# Design review: a minibinder against a GIY-YIG domain-containing protein

The starting design is a helical minibinder of 89 residues. It meets its target, a GIY-YIG domain-containing protein, through its first two helices and the loop between them.

Target sequence: MQVIYKITYPNGKIYIGQDRTDSINYFGSANNDLIEKDFTKDQKRDFTIRKEIIWESETSSIEELNQMETMFIEKLRSNDPNIGYNRRPKLKYTQKH

Starting design: SIEEIEEELALKAANKLQEILESLGYNPVGSQDVYDIVDKAMEGKLSKKVVEKWGKKNLKGNPKLIEAAYNFLKEFAKRYKELMKILKQ

Structure prediction before any mutation:
């Protein structure tokens, strides 16, 4: 079963990912340098995240799963560095920050 | 625009690399993990050492998967560089 999931971090930022495994414990590339920079060592000692499955399919191709992931990233704006941690797709428009 | 072309090429390369890896095994690699190494190829920072480091984290150090990823990314980087030279004329 393939899923698109959303992770919400303690600072309220989000990450949209895909999971092609059978493991509920899969988090993909949610743990990257950008996330590491946003939290102190003390905050990481007591680190609560929320993982939600926001879409699922038993029959998606890699291409279909990537298209759905992109759609959710754009809808939820998780590729805006003020909102989330997704690197791509890159924002096409200038976002004020 | 050139930026739109670069984005489209990155997405297609990521999709193709995921397909190659999936065809060779059961290593679950998400699209965002693949963008890290595709970006290195596009930035001219690709090397066997860089792909090996990426593969230790993302491919569980599997040497067959790492070699396949490197071969694809090396060819992609070459073609990408050639295309960008043409578009910047």
């Amino acid at each position: 079963m393939q899923v698109i999931y959303k992770i919400t971090y303690p600072n309220g930022k989000i990450y949209i990912g895909q999971d092609r495994t059978d493991s509920i414990n899969y988090f993909g590339s949610a743990n990257n340098d950008l996330i590491e920079k946003d939290f102190t060592k003390d905050q990481k000692r007591d680190f609560t995240i929320r993982k939600e499955i926001i879409w699922e399919s038993e029959t998606s191709s890699i291409e279909e799963l990537n298209q759905m992931e992109t759609m959710f990233i754009e809808k939820l704006r998780s590729n805006d560095p003020n909102i989330g941690y997704n690197r791509r797709p890159k924002l096409k428009y200038t976002q004020k920050h | 625009s050139i930026e739109e072309i670069e984005e489209e090429l990155a997405l297609k390369a990521a999709n193709k690399l995921q397909e190659i890896l999936e065809s060779l095994g059961y290593n679950p690699v998400g699209s965002q993990d693949v963008y890290d190494i595709v970006d290195k190829a596009m930035e001219g920072k690709l090397s066997k050492k860089v792909v090996e480091k990426w593969g230790k984290k993302n491919l569980k150090g599997n040497p067959k998967l790492i070699e396949a990823a490197y071969n694809f990314l090396k060819e992609f980087a070459k073609r990408y560089k050639e295309l960008m030279k043409i578009l910047k004329q």

Binder helix 1 lies across target I62 and N66, with salt bridges from binder E7 to target R88 and from binder E22 to target R20. The loop rests against target Y26. On helix 2, binder Q32 hydrogen-bonds to the backbone of target R87 and R88, whose side chains pair with binder D36 and D39.

All structures here, and all judgments of binding, are computed rather than measured. Edited positions always belong to the binder, and each round is compared with the working design, the best so far.

## Round 1

The edits are E to Q at position 7, V to E at position 29 and D to N at position 39. E7 and D39 both pair with target R88, while V29 grazes target Q18 and Y26. Under these edits, the interface is predicted to weaken, so they are dropped. No reliable pose emerges. Neutralizing both partners of target R88 is a plausible cause, though the new loop charge may contribute.

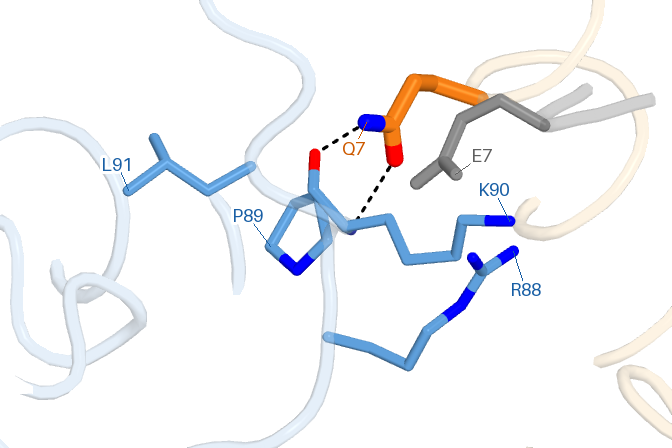
E to Q at position 7, with the old side chain gray, the new one orange and target R88, P89, K90 and L91 blue. In every panel, a dashed line is a polar contact in that particular model; the discussion ignores those that don't recur across predictions.

## Round 2

G to H at position 30 replaces a loop residue that skims target Q18 and Y26. The variant is modelled as a poorer binder and is set aside. Its placement is uncertain, but the loop may need glycine's small size or backbone freedom here.

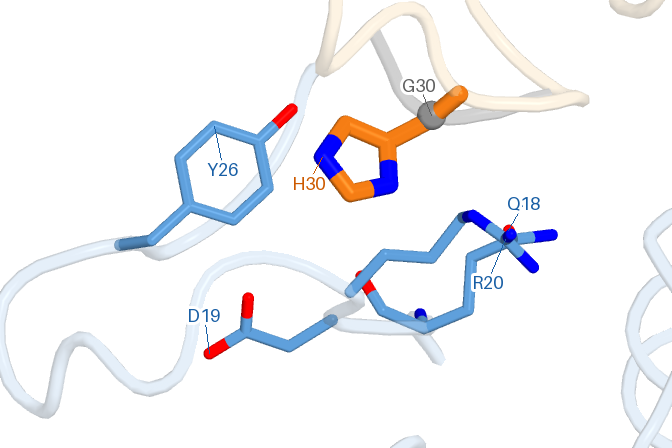
G to H at position 30, with target Q18, D19, R20 and Y26.

## Round 3

This round makes A to K at position 10 and M to K at position 42. A10 rests against target R88, which M42 only brushes. The pair is expected to leave the design far less able to bind, and is dropped. No dependable pose results, but two lysines near an arginine suggest charge repulsion.

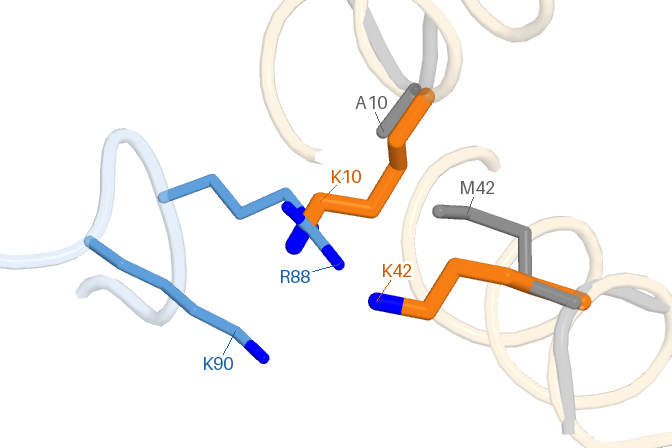
A to K at position 10 and M to K at position 42, laid onto the earlier pose with target R88 and K90.

## Round 4

P to Y at position 28 changes a residue that leans on target Y26 and hydrogen-bonds to it through its backbone. The edit appears inconsequential for predicted binding, so proline stays. The tyrosine bonds to the backbone of target Q18 and touches target D19, R20, T21 and Y26. These contacts do not explain the absence of a gain.

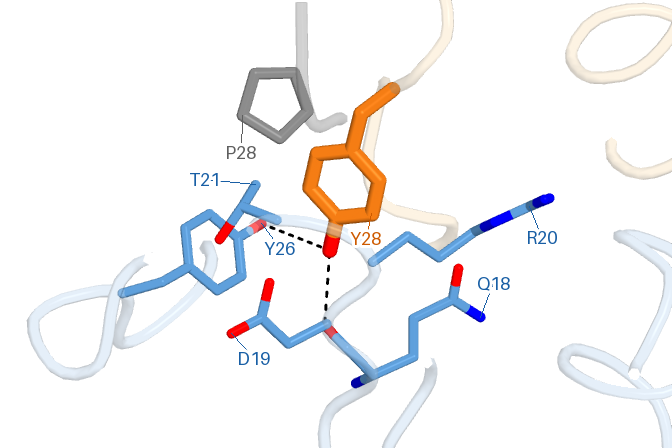
P to Y at position 28, with target Q18, D19, R20, T21 and Y26.

## Round 5

Consider L to F at position 11, where the helix 1 leucine makes no lasting target contact. It greatly helps predicted binding and enters the working design. F11 lies against target N66 and Q67. The larger, flat ring probably buries a stretch of target helix that leucine cannot cover.

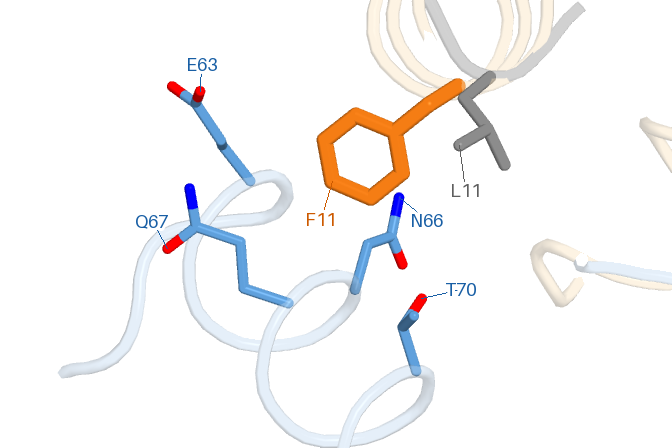
L to F at position 11, with target E63, N66, Q67 and T70.

## Round 6

The edits are N to T at position 15 and Q to M at position 18. Both old residues hydrogen-bond to target N66. N15 also touches target E63, while binder Q18 bonds to target Q18 and touches target I62. With these edits, the interface is predicted to strengthen, and both are kept.

T15 retains those contacts and adds target I62, while M18 settles against target I62 and N66. Better nonpolar packing around the isoleucine may outweigh the lost hydrogen bonds, including one from binder Q32 to target N86. Neither edit can be credited alone.

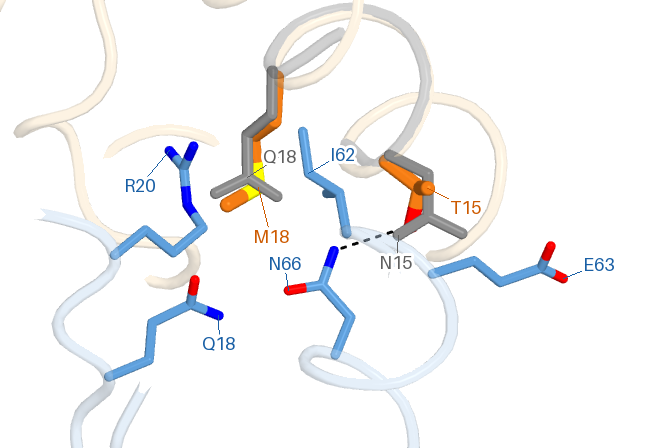
Q to M at position 18 and N to T at position 15, with target I62, E63 and N66.

## Round 7

E to R at position 19 accompanies Q to N at position 32. E19 touches target I62, and Q32 sits against target Y15 and N86 while bonding to the backbone of target R87 and R88. The variant is modelled as a weaker binder and is dropped. R19 still touches target I62, but N32 trades those bonds for one to the backbone of target S29. The shorter amide probably lacks the reach, although the charge reversal could also matter.

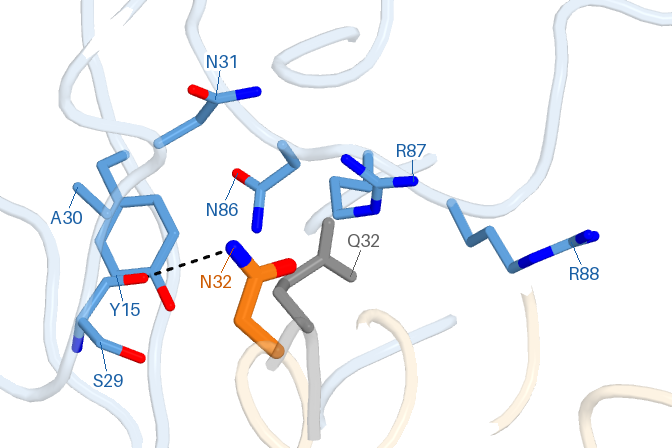
Q to N at position 32, with target Y15, S29, N86, R87 and R88.

## Round 8

This round makes F to N at position 11 and M to Q at position 18. F11 covers target N66 and Q67, and M18 covers target I62 and N66. The pair is expected to leave the design much less able to bind, and is not kept. N11 has no stable contact, while binder Q18 recovers its earlier hydrogen bonds. Those bonds seem a poor substitute for nonpolar packing.

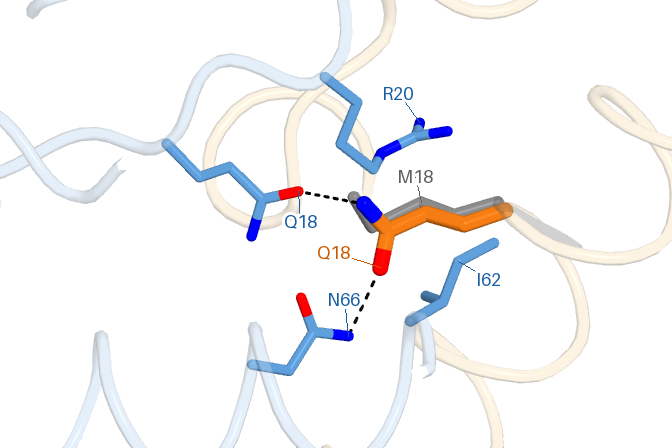
M to Q at position 18, with target Q18, R20, I62 and N66.

## Round 9

The edits are M to S at position 18 and K to N at position 57. M18 lies on target I62 and N66, whereas K57 on helix 3 has no regular target partner. The combination appears detrimental to predicted binding and is dropped. S18 touches only target I62 and N57 gains nothing, so the smaller side chain at position 18 is the likelier cause.

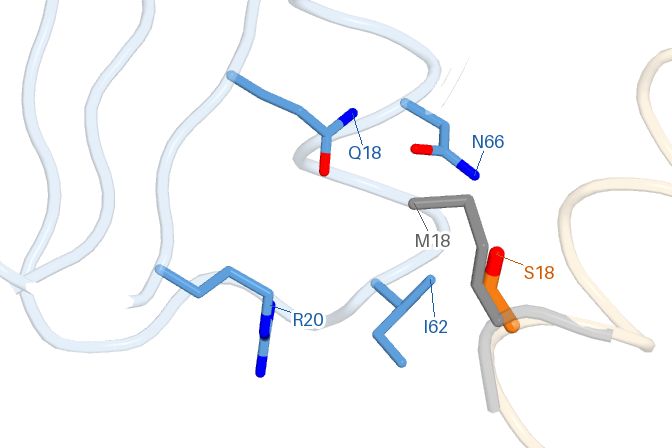
M to S at position 18, with target Q18, R20, I62 and N66.

## Round 10

Take E to K at position 82, a helix 4 site with no sustained target contact. It leaves predicted binding about the same and is not adopted. The lysine finds no partner either, presumably because it is too distant.

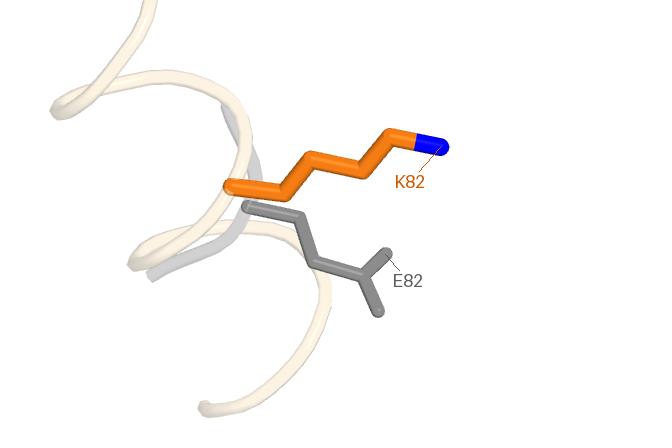
E to K at position 82, with no target residue near enough to draw.

## Round 11

The edits are S to K at position 23, P to G at position 28 and D to P at position 33. In the working design, S23 has no stable contact, P28 grazes target T21 and D33 grazes target R87. Under these edits, the interface is predicted to strengthen, and all three carry forward.

K23 stays unengaged, the G28 backbone bonds to target Y26, and P33 rests on target S29, though binder N27 loses a backbone bond to target R20. Proline often suits the first turn of a helix and may steady helix 2, but its share is not isolated.

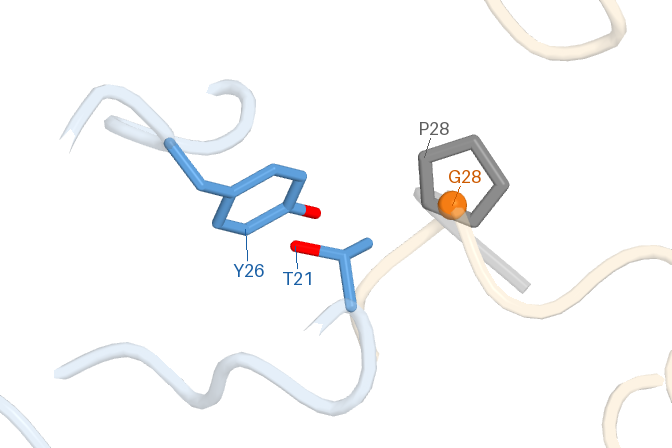
P to G at position 28, with target T21 and Y26.

## Round 12

This round makes N to Y at position 27, P to D at position 33 and V to L at position 34. N27 touches target R20 and T21 and bonds to the arginine's backbone, P33 touches target S29, and V34 has no regular target partner. The variant is modelled as a compromised binder and is dropped. Y27 keeps only the packing against target R20, while D33 and L34 make no lasting contact. Binder Q32 also leaves target Y15 and N86, suggesting that the start of helix 2 shifts.

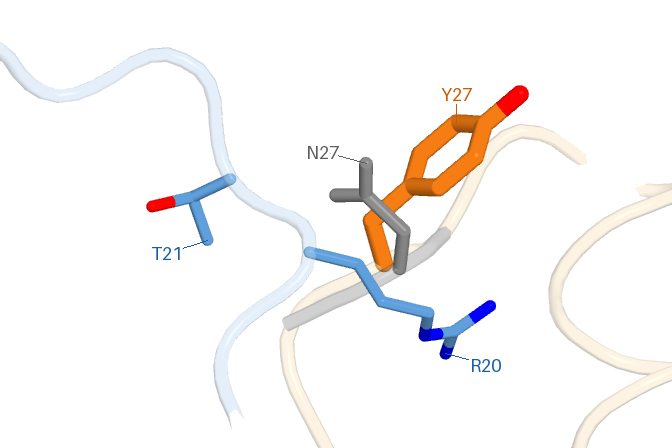
N to Y at position 27, with target R20 and T21.

## Round 13

D to H at position 36 replaces the salt-bridge partner of target R87. The edit is expected to leave the design about as able to bind, and aspartate stays. H36 holds no stable contact, while binder A10 regains contact with target R88. This salt bridge seems dispensable.

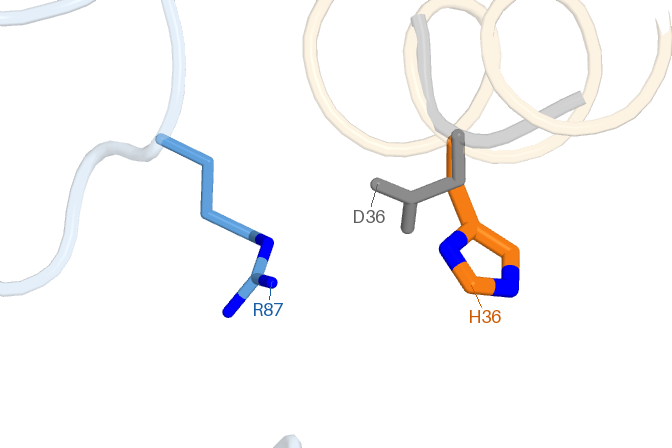
D to H at position 36, with target R87.

## Round 14

The edits are T to G at position 15, E to K at position 22 and Q to W at position 32. T15 engages target I62, E63 and N66, E22 pairs with target R20, and Q32 bonds to the backbone of target R87 and R88. The set appears highly detrimental to predicted binding and is dropped.

G15 scarcely reaches the target, K22 loses the salt bridge, and W32 lies on target Y15, S29, N31 and R87 without glutamine's hydrogen bonds. Binder F11 and M18 also lose some packing. Any of these losses could contribute.

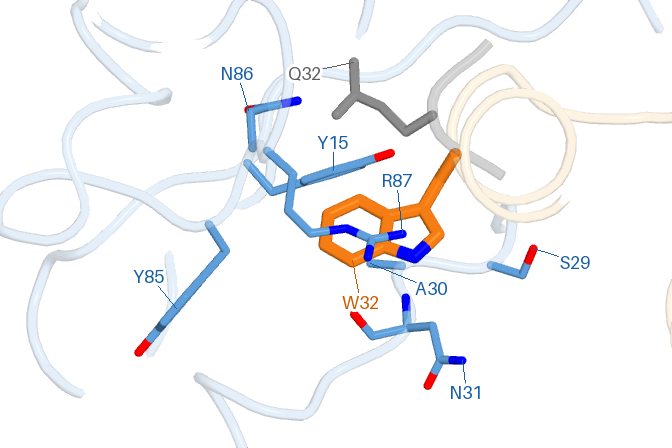
Q to W at position 32, with target Y15, S29, N31, N86 and R87.

## Round 15

Consider E to R at position 4, where glutamate brushes target K92. It makes little difference to predicted binding and is not adopted. The arginine merely skims target Q95, so the site is probably too peripheral for charge to matter.

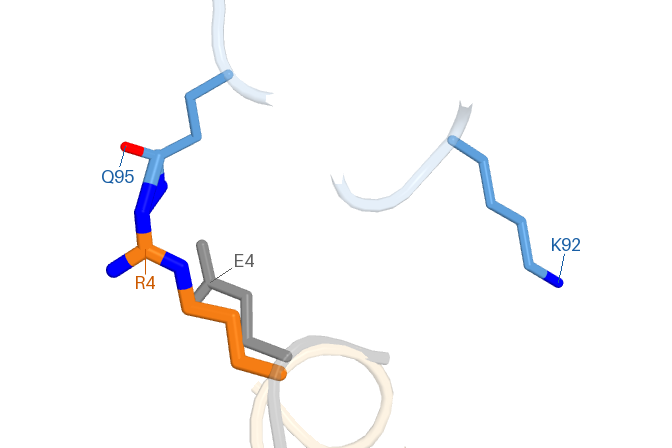
E to R at position 4, with target K92 and Q95.

## Round 16

N to K at position 27 accompanies G to E at position 28. N27 engages target R20 and T21, and the G28 backbone bonds to target Y26. Under these edits, the predicted interface is neither stronger nor weaker, and the working design stands. K27 touches target R20, and E28 grazes target T21 and Y26. Both positions lose their hydrogen bonds, which suggests those bonds add little.

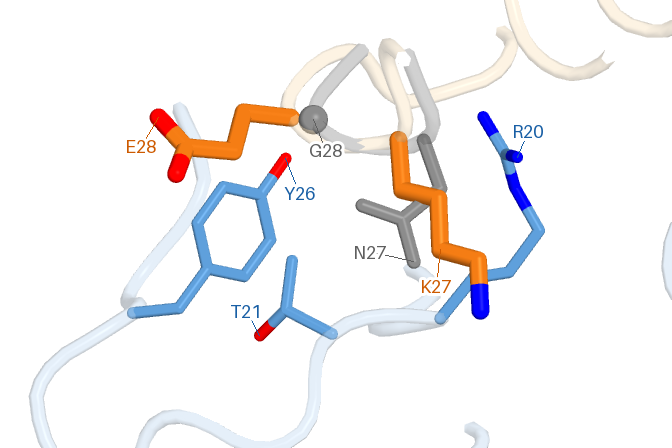
N to K at position 27 and G to E at position 28, with target R20, T21 and Y26.

## Round 17

The edits are F to T at position 11, E to R at position 22 and V to L at position 29. F11 covers target E63, N66 and Q67, while target R20 pairs with E22 and bonds to the V29 backbone. The variant is modelled as a far poorer binder and is dropped. T11 loses the ring's contacts, R22 puts a positive charge beside target R20, and L29 only brushes target Y26. Lost packing and repulsion probably combine, and neighbouring loop contacts also disappear.

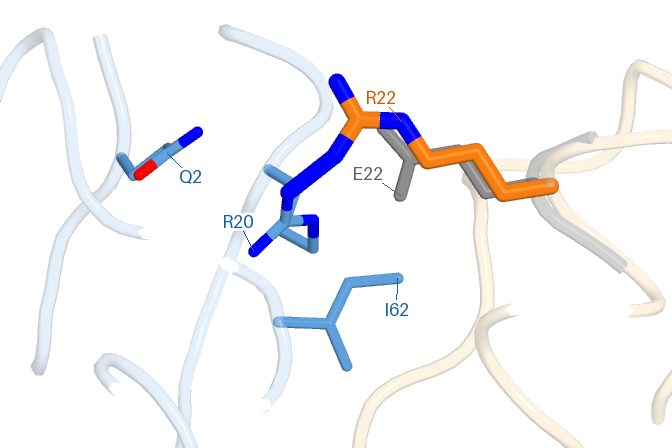
E to R at position 22, with target Q2, R20 and I62.

## Round 18

This round makes G to P at position 28 and P to R at position 33. G28 bonds to target Y26, and P33 rests on target S29. The pair is expected to leave the design less able to bind, and is not kept. P28 only grazes target Y26, and R33 skims target A30 and N31. Since position 28 tolerates other changes, losing P33 is the likelier cause, though the edits are not separated.

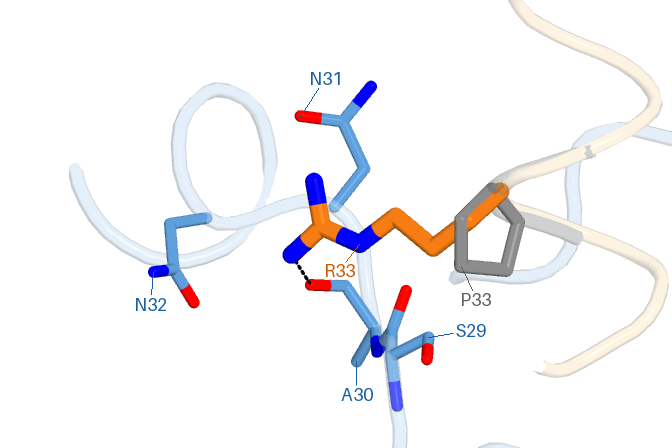
P to R at position 33, with target S29, A30, N31 and N32.

## The final design and what the target wants

The best design comes from round 11 and is predicted to bind far better than the start, with a confidently modelled interface. Its new residues are F11, T15, M18, K23, G28 and P33.

Final design: SIEEIEEELAFKAATKLMEILEKLGYNGVGSQPVYDIVDKAMEGKLSKKVVEKWGKKNLKGNPKLIEAAYNFLKEFAKRYKELMKILKQ

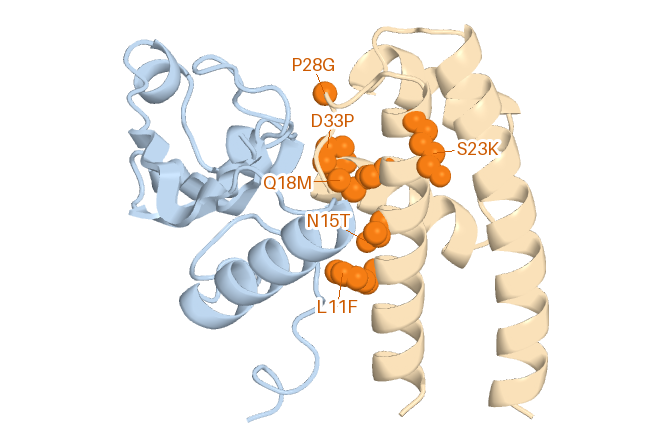
The final complex, with the target pale blue, the binder pale orange and side chains that differ from the start as orange spheres.

The predictions favor nonpolar cover for the target helix from I62 to Q67. The clearest evidence is for an aromatic ring at binder position 11, with threonine at 15 and methionine at 18 supported as a pair. On the less direct evidence of combined edits, they favor acids at binder positions 7 and 39 facing target R88, and at 22 facing target R20. They likewise favor glutamine at binder position 32 to reach the target backbone, followed by proline at 33.

Binder positions 4, 27, 28, 36 and 82 appear tolerant of change, while position 30 is best left as glycine on the one comparison available. The predictions argue against positive charges near target R20 or R88, and against small or polar side chains at binder positions 11 and 18.